Interviewer: What surface does this antibody Fv cover?

Designer: Mostly a stretch of charge-rich strands on a bacterial PepSY domain-containing protein, plus an acidic loop. All structures and binding outcomes here are predictions, with no measured affinities behind them.

Interviewer: Here is the target: MKLKSLAVLSMSAVVLTACGNDTPKDETKSTESNTNQDTNTTKDVIALKDVKTSPEDAVKKAEETYKGQKLKGISFENSNGEWAYKVTQQKSGEESEVLVADKNKKVINKKTEKEDTMNENDNFKYSDAIDYKKAIKEGQKEFDGDIKEWSLEKDDGKLVYNIDLKKGNKKQEVTVDAKNGKVLKSEQDH

And the starting Fv: VH: EVQLVESGGDLVKPGGSLKLSCAASGFTLSLARMSWVRQTPDKRLEWVATIISYDSSTYYPDTVKGRFTISRDNAKNTLYLQMSSLKSEDTAMYYCTRFSFRRMTSSEMESYWGQGTSVTVSS VL: NIMMTQSPSSLAVSAGEKVTMNCKSSQSLYSLQLSRNALAWYQQKPGQSPKLLIYWASTRDSGVPDRFTGSGSGTDFTLTISSVQTEDLAVYYCHQILNGAILTFGGGTKLEIK

Backbone model:
Amino acid sequence: MKLKSLAVLSMSAVVLTACGNDTPKDETKSTESNTNQDTNTTKDVIALKDVKTSPEDAVKKAEETYKGQKLKGISFENSNGEWAYKVTQQKSGEESEVLVADKNKKVINKKTEKEDTMNENDNFKYSDAIDYKKAIKEGQKEFDGDIKEWSLEKDDGKLVYNIDLKKGNKKQEVTVDAKNGKVLKSEQDH
Amino acid sequence: EVQLVESGGDLVKPGGSLKLSCAASGFTLSLARMSWVRQTPDKRLEWVATIISYDSSTYYPDTVKGRFTISRDNAKNTLYLQMSSLKSEDTAMYYCTRFSFRRMTSSEMESYWGQGTSVTVSS
Amino acid sequence: NIMMTQSPSSLAVSAGEKVTMNCKSSQSLYSLQLSRNALAWYQQKPGQSPKLLIYWASTRDSGVPDRFTGSGSGTDFTLTISSVQTEDLAVYYCHQILNGAILTFGGGTKLEIK
Repeated sequence: MKLKSLAVLSMSAVVLTACGNDTPKDETKSTESNTNQDTNTTKDVIALKDVKTSPEDAVKKAEETYKGQKLKGISFENSNGEWAYKVTQQKSGEESEVLVADKNKKVINKKTEKEDTMNENDNFKYSDAIDYKKAIKEGQKEFDGDIKEWSLEKDDGKLVYNIDLKKGNKKQEVTVDAKNGKVLKSEQDH
Repeated sequence: EVQLVESGGDLVKPGGSLKLSCAASGFTLSLARMSWVRQTPDKRLEWVATIISYDSSTYYPDTVKGRFTISRDNAKNTLYLQMSSLKSEDTAMYYCTRFSFRRMTSSEMESYWGQGTSVTVSS
Repeated sequence: NIMMTQSPSSLAVSAGEKVTMNCKSSQSLYSLQLSRNALAWYQQKPGQSPKLLIYWASTRDSGVPDRFTGSGSGTDFTLTISSVQTEDLAVYYCHQILNGAILTFGGGTKLEIK
């Protein structure tokens, strides 16, 4: 059995906070001195109040980028030092992905792939779900942390928010029913 | 800690029936996608049933469809495989399995297998 | 269903030698939603249940020694053991994880140590 029973983004999951060990002498903290500008505060977690772009707006950007496709998934995470939405869509024979920056709503990246295994049951409209702020606040009732990442997608036919929250060294993954806001599952991670 | 413990394997005659159990601990069974995978005497792994999270829809390969039924009892946190019309080719070690990961965000894949329970179909 | 084909079916090598085994799928296992190839490798030692070795084609599971390397993309995947140890005697299976409701496995590669 593995140490964790939770799904965690495994691609270079580097959550390095450069703060902590710095001495405040010489007026220039080690965290600011050379390399800490982008590794400390913006890469680890974000407070809900600091999120600038709504997922609905990110979806609109994706729909403008690849027309005639249906929404398959939304995720929000820090990727290479930048908070962004990944919006996936699909149509017969094709899956697409659009990456939308949180800070300015601009498309950072876009691509398509052939899709041999389309399942229409994976599609939804953002309006099928309660708003992301409400879902994240329900998760925060379970664990009072800031956002490490979250997603909205169908899981075995049920539309769910998966919300990863972090406070200090502790992480919690909360799954919320996207239609009614009920917490389905809450699991601690390390 | 996640644990899966299978039981109920036995020697049965062709045409007979058998019900396997898998006691799960360390997680809530109804929130997990669960499968039965069997290993035949020639060491091949063959999927035989899946029950998905939430609405409990079930999936089977054609080789067992109509003869096997996967189910769970959430109060007992136990997964079942009801087998009927057993054939000699159903002889195998039967494993209860759980595979979990998320698609949209980063995740580690987790894979859990029980120790298996042996089913022999022989006259 | 996604068919998985492994080769060779068996091989024997001396300890310390490099081993390569292959897995082919009937369709691409790359998924934009995952941003990964949905391919896992399992090791099954005699008398034991299968154990996850590699997932996402190239990510080693926790505790797996560095001598195990997964590679490949799309439909063609490779498991390499750079310097085989005696404890690596096992059957190795590939498994597509693109469809989590309908599981398919390769036929296995049996590794023997001379």

Numbering is sequential along each chain, and residues not marked heavy or light are the target's. Take heavy S53→A/E110→M. In CDR-H2, heavy S53 hydrogen-bonds to D156; heavy E110, in CDR-H3, has no steady partner.

Designer: That scores far below the start, our reference. Alanine keeps only the backbone bond, methionine finds no partner, and the pose shifts. Losing the hydroxyl probably contributes.

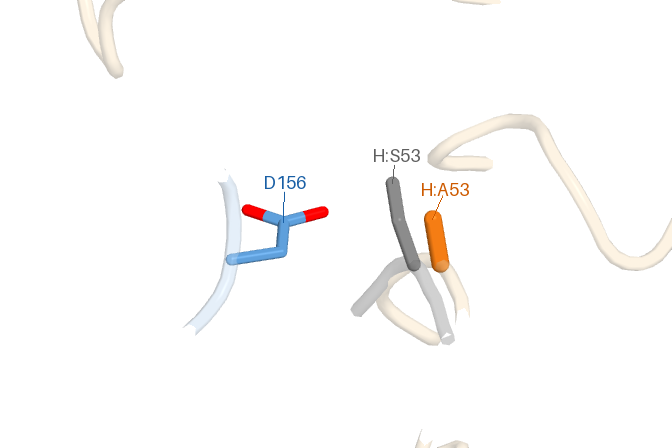
Heavy S53→A beside D156, with the old side chain gray, the new orange and target residues blue. Throughout, dashed lines are the polar contacts of just the one model drawn; the text follows the consensus of the predictions, so the two can differ.

Interviewer: And heavy S53→N/M104→N? In CDR-H3, heavy M104 lies across G73, I74, S75, S151 and E153.

Designer: Far below the reference. Heavy N53 bonds to the D156 backbone, but heavy N104 merely grazes E149. A short polar side chain seems unable to fill methionine's place.

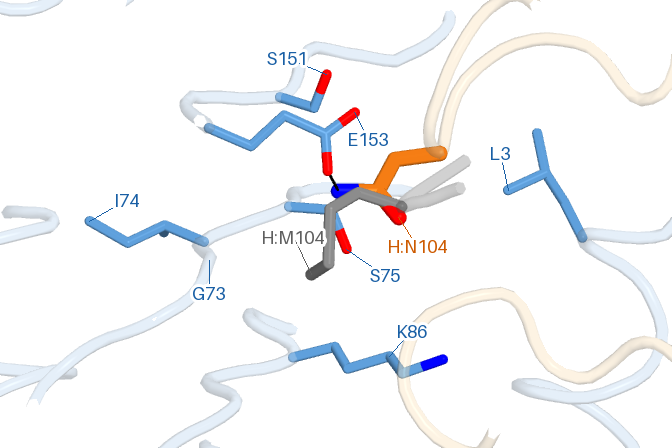
Heavy M104→N with G73, I74, S75, S151 and E153.

Interviewer: Next is heavy S107→I with light L32→W/S62→N. Only light L32, in CDR-L1, has steady contacts, against E95–E97 and K111–E113.

Designer: It scores far below, with no reliable placement. Tryptophan may be too bulky between those strands, though no mutation is isolated.

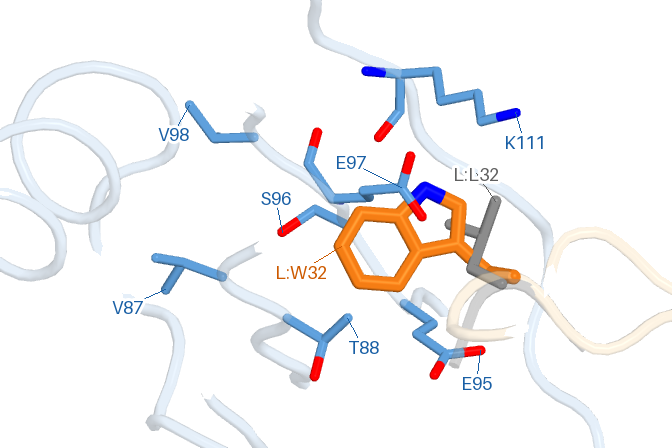
Light L32→W, laid onto the reference pose, near E95, E97 and K111.

Interviewer: What about heavy Y54→N with light S35→A/Y55→H? Heavy Y54 bonds to D155 and rests against K158 and L184. Light S35 bonds to K86; framework light Y55 has no steady contact.

Designer: This trial falls far below the reference. Asparagine reaches D156 and K158 but loses D155 and L184, while alanine cannot keep the K86 bond. Either loss could matter.

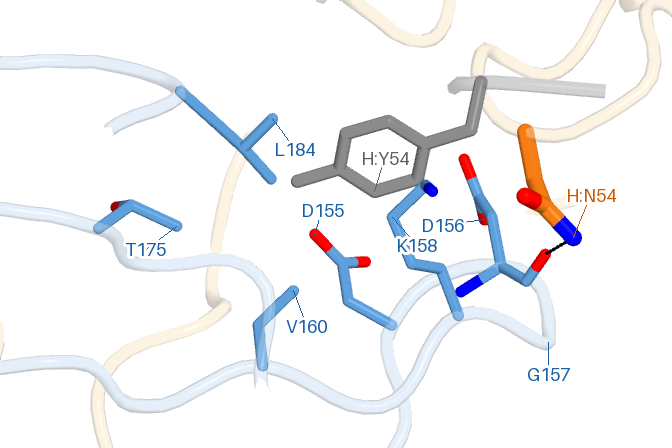
Heavy Y54→N among D155, D156, K158 and L184.

Interviewer: Heavy L31→N/I52→M? Heavy L31, in CDR-H1, leans on K185, and heavy I52 on D156.

Designer: The pair scores below the reference. Methionine still meets D156, and asparagine bonds to the L184 backbone as the pose shifts. That bond may not repay the lost K185 packing.

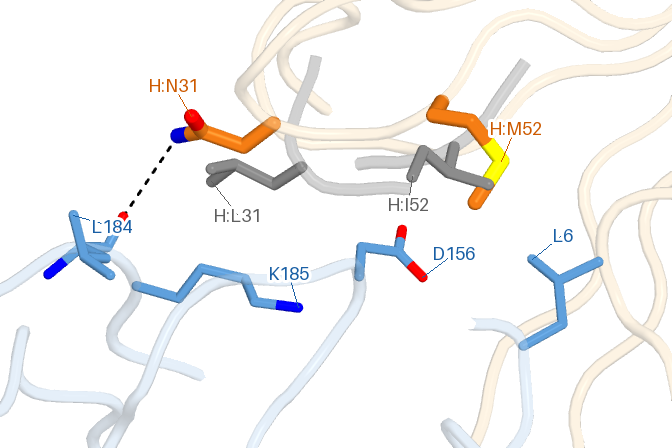
Heavy L31→N/I52→M with D156, L184 and K185.

Interviewer: Now heavy S106→W/E108→I with light Y55→D. Heavy S106 brushes E77 and E149; the others lack steady partners.

Designer: Far below. Isoleucine meets K25, but the pose moves and heavy M104 loses packing against S75 and E153. Mutations at the margins apparently can disturb the center.

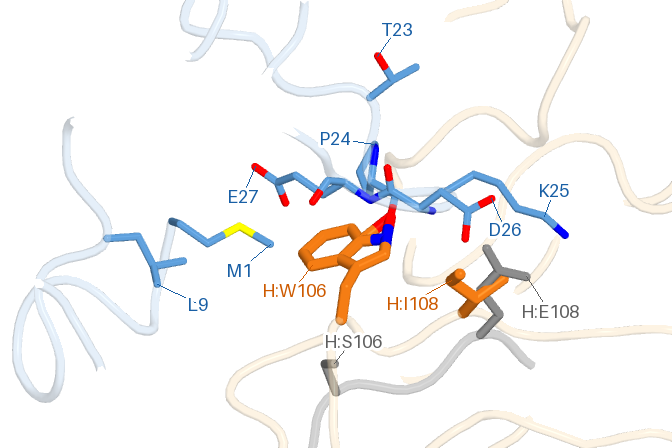
Heavy S106→W/E108→I near P24, K25 and D26.

Interviewer: Then heavy R103→G with light L98→K. The arginine forms a salt bridge with E153 and bonds to the K154 backbone; light L98, in CDR-L3, skims T117.

Designer: It scores above the reference and replaces it. Glycine gives up those bonds, but lysine pairs with E115. Heavy R102 gains a backbone bond to N162, and heavy T105 reaches W150 and N162. The new charge pair may help, as may a more flexible CDR-H3.

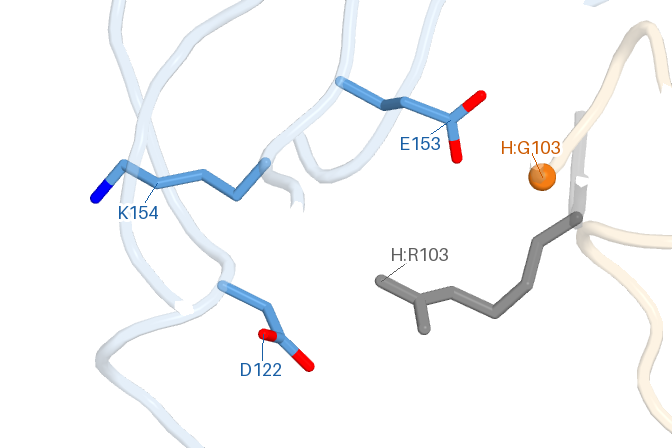
Heavy R103→G beside E153 and K154.

Interviewer: From there, heavy R102→V with light L32→R/S35→K? Heavy R102 forms salt bridges with D164 and E173; both light residues bond to K86, the leucine through its backbone.

Designer: The result is far below the new reference, and its pose is uncertain. Valine cannot make salt bridges, and added positive charges might repel K86 and K111.

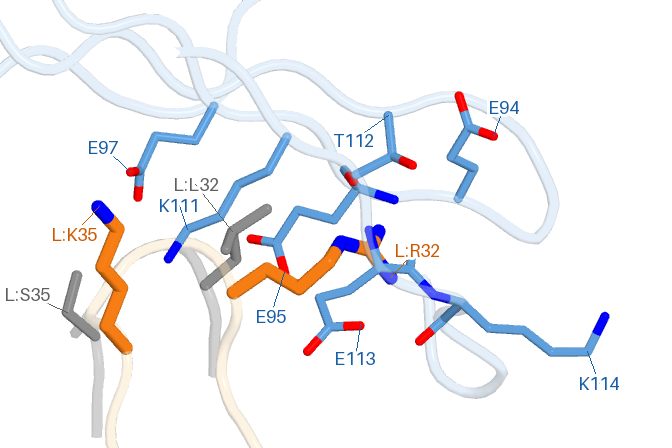
Light L32→R/S35→K, laid onto the reference pose, near E95, E97 and K111.

Interviewer: Consider heavy G26→L/Y54→E with light L32→I. Heavy G26, in CDR-H1, has no steady contact; heavy Y54 now also touches D156, and light L32 still spans its two strands.

Designer: That lands far below, without a dependable pose. Glutamate beside two aspartates is plausibly unfavorable, so isoleucine cannot be judged alone.

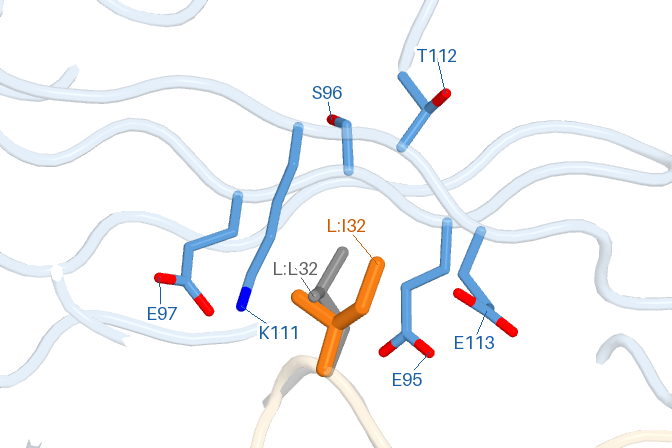
Light L32→I among E95–E97 and K111–E113.

Interviewer: Heavy R102→S with light L32→D, changing the partners of D164 and E95?

Designer: Again far below, with no trustworthy placement. Serine removes a complementary charge, and aspartate would face three glutamates; both could hurt.

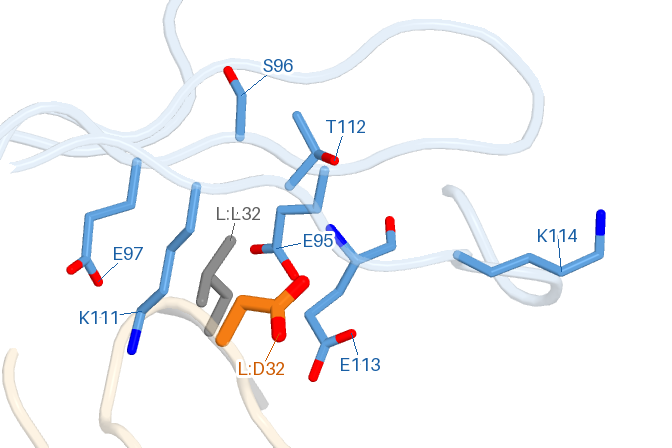
Light L32→D, laid onto the reference pose, near E95, E97 and E113.

Interviewer: How about heavy Y54→N/S107→N with light S35→Q? The tyrosine bonds to D155, light S35 to K86, and heavy S107 grazes K4 and S5.

Designer: This scores far below, and the binder's position is unclear. As in the earlier asparagine trial, heavy Y54 and light S35 change together, so their effects stay entangled.

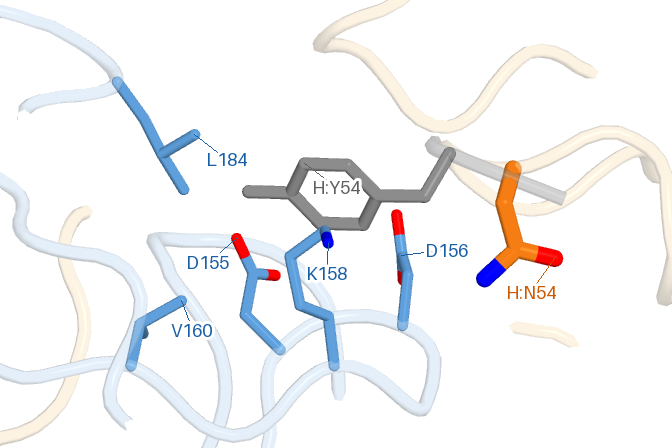
Heavy Y54→N near D155, K158 and L184.

Interviewer: Take heavy I52→R/T105→L with light I97→L. Heavy I52 touches D156, heavy T105 covers E149–S151 and N162, and light I97 has no steady partner.

Designer: It comes out above and becomes the reference. Arginine adds a salt bridge to D156, and heavy D55 gains a backbone bond there, although heavy Y54 loses its D155 bond. Heavy L105 keeps threonine's partners; light L97 finds none. Charge complementarity is a plausible explanation, but it is not isolated.

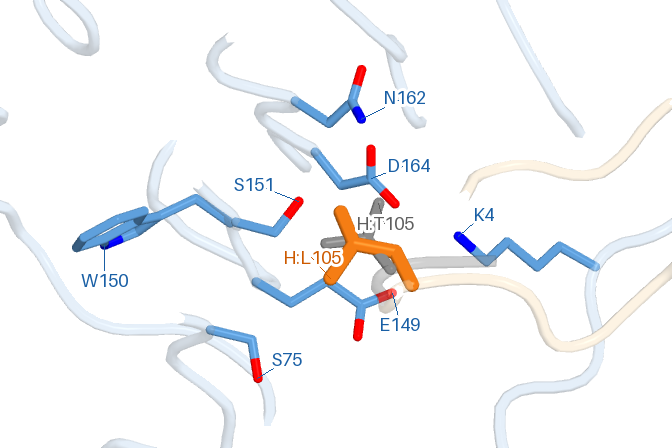
Heavy T105→L against E149, W150, S151 and N162.

Interviewer: And heavy M104→F with light S31→Y/L32→G? The methionine and leucine each span strands, while light S31 just brushes E95.

Designer: Below the reference. Tyrosine bonds to E153, but phenylalanine retains only S151, and glycine only the backbone bond to K86. The lost packing probably outweighs the gain.

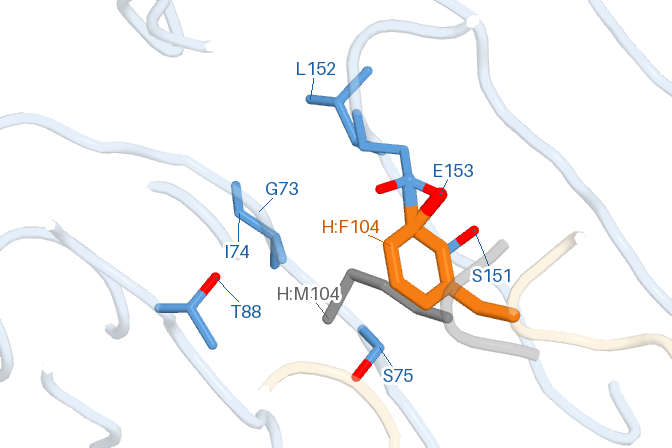
Heavy M104→F near G73, S75, S151 and E153.

Interviewer: What of heavy R52→G/Y54→L with light Q33→L? Heavy R52 pairs with D156, heavy Y54 touches D155, K158 and L184, and light Q33 bonds to T88, E153 and the K72 backbone.

Designer: That scores below the reference. The D156 salt bridge and the K158 contact go. Light L33 keeps its own backbone bonds but loses glutamine's side-chain bonds, suggesting this site prefers a polar group.

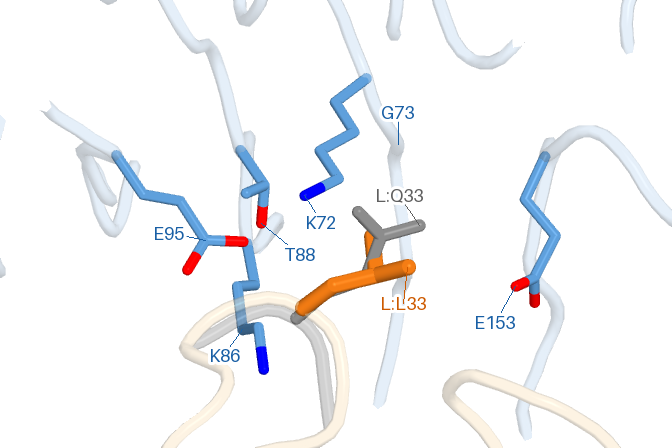
Light Q33→L with K72, T88 and E153.

Interviewer: Which design is best overall?

Designer: The one carrying heavy I52→R/R103→G/T105→L and light I97→L/L98→K. It scores far above the start, with a confidently predicted interface: VH: EVQLVESGGDLVKPGGSLKLSCAASGFTLSLARMSWVRQTPDKRLEWVATIRSYDSSTYYPDTVKGRFTISRDNAKNTLYLQMSSLKSEDTAMYYCTRFSFRGMLSSEMESYWGQGTSVTVSS VL: NIMMTQSPSSLAVSAGEKVTMNCKSSQSLYSLQLSRNALAWYQQKPGQSPKLLIYWASTRDSGVPDRFTGSGSGTDFTLTISSVQTEDLAVYYCHQLKNGAILTFGGGTKLEIK

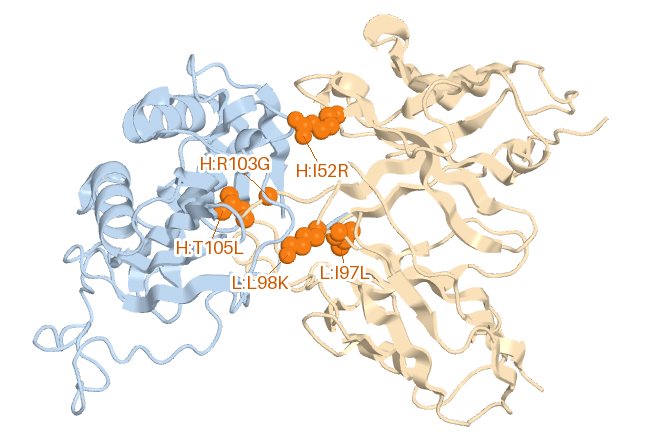
The final complex, target pale blue and binder pale orange, with side chains that differ from the start as orange spheres.

Interviewer: So what does this target want?

Designer: Mutations came in groups, so single positions are inferences. The predictions favor positive partners for its acids: heavy R33 and R52 at D156, heavy R102 at D164, and light K98 at E115. They favor flexible or aliphatic side chains across the strands, at heavy M104, heavy L105 and light L32, and an aromatic ring at heavy Y54. Hydrogen bonds suit heavy S53, light Q33 and light S35. They argue against acids facing acidic patches, stripping those hydrogen bonds, and swapping heavy M104 or light L32 for rings or short side chains.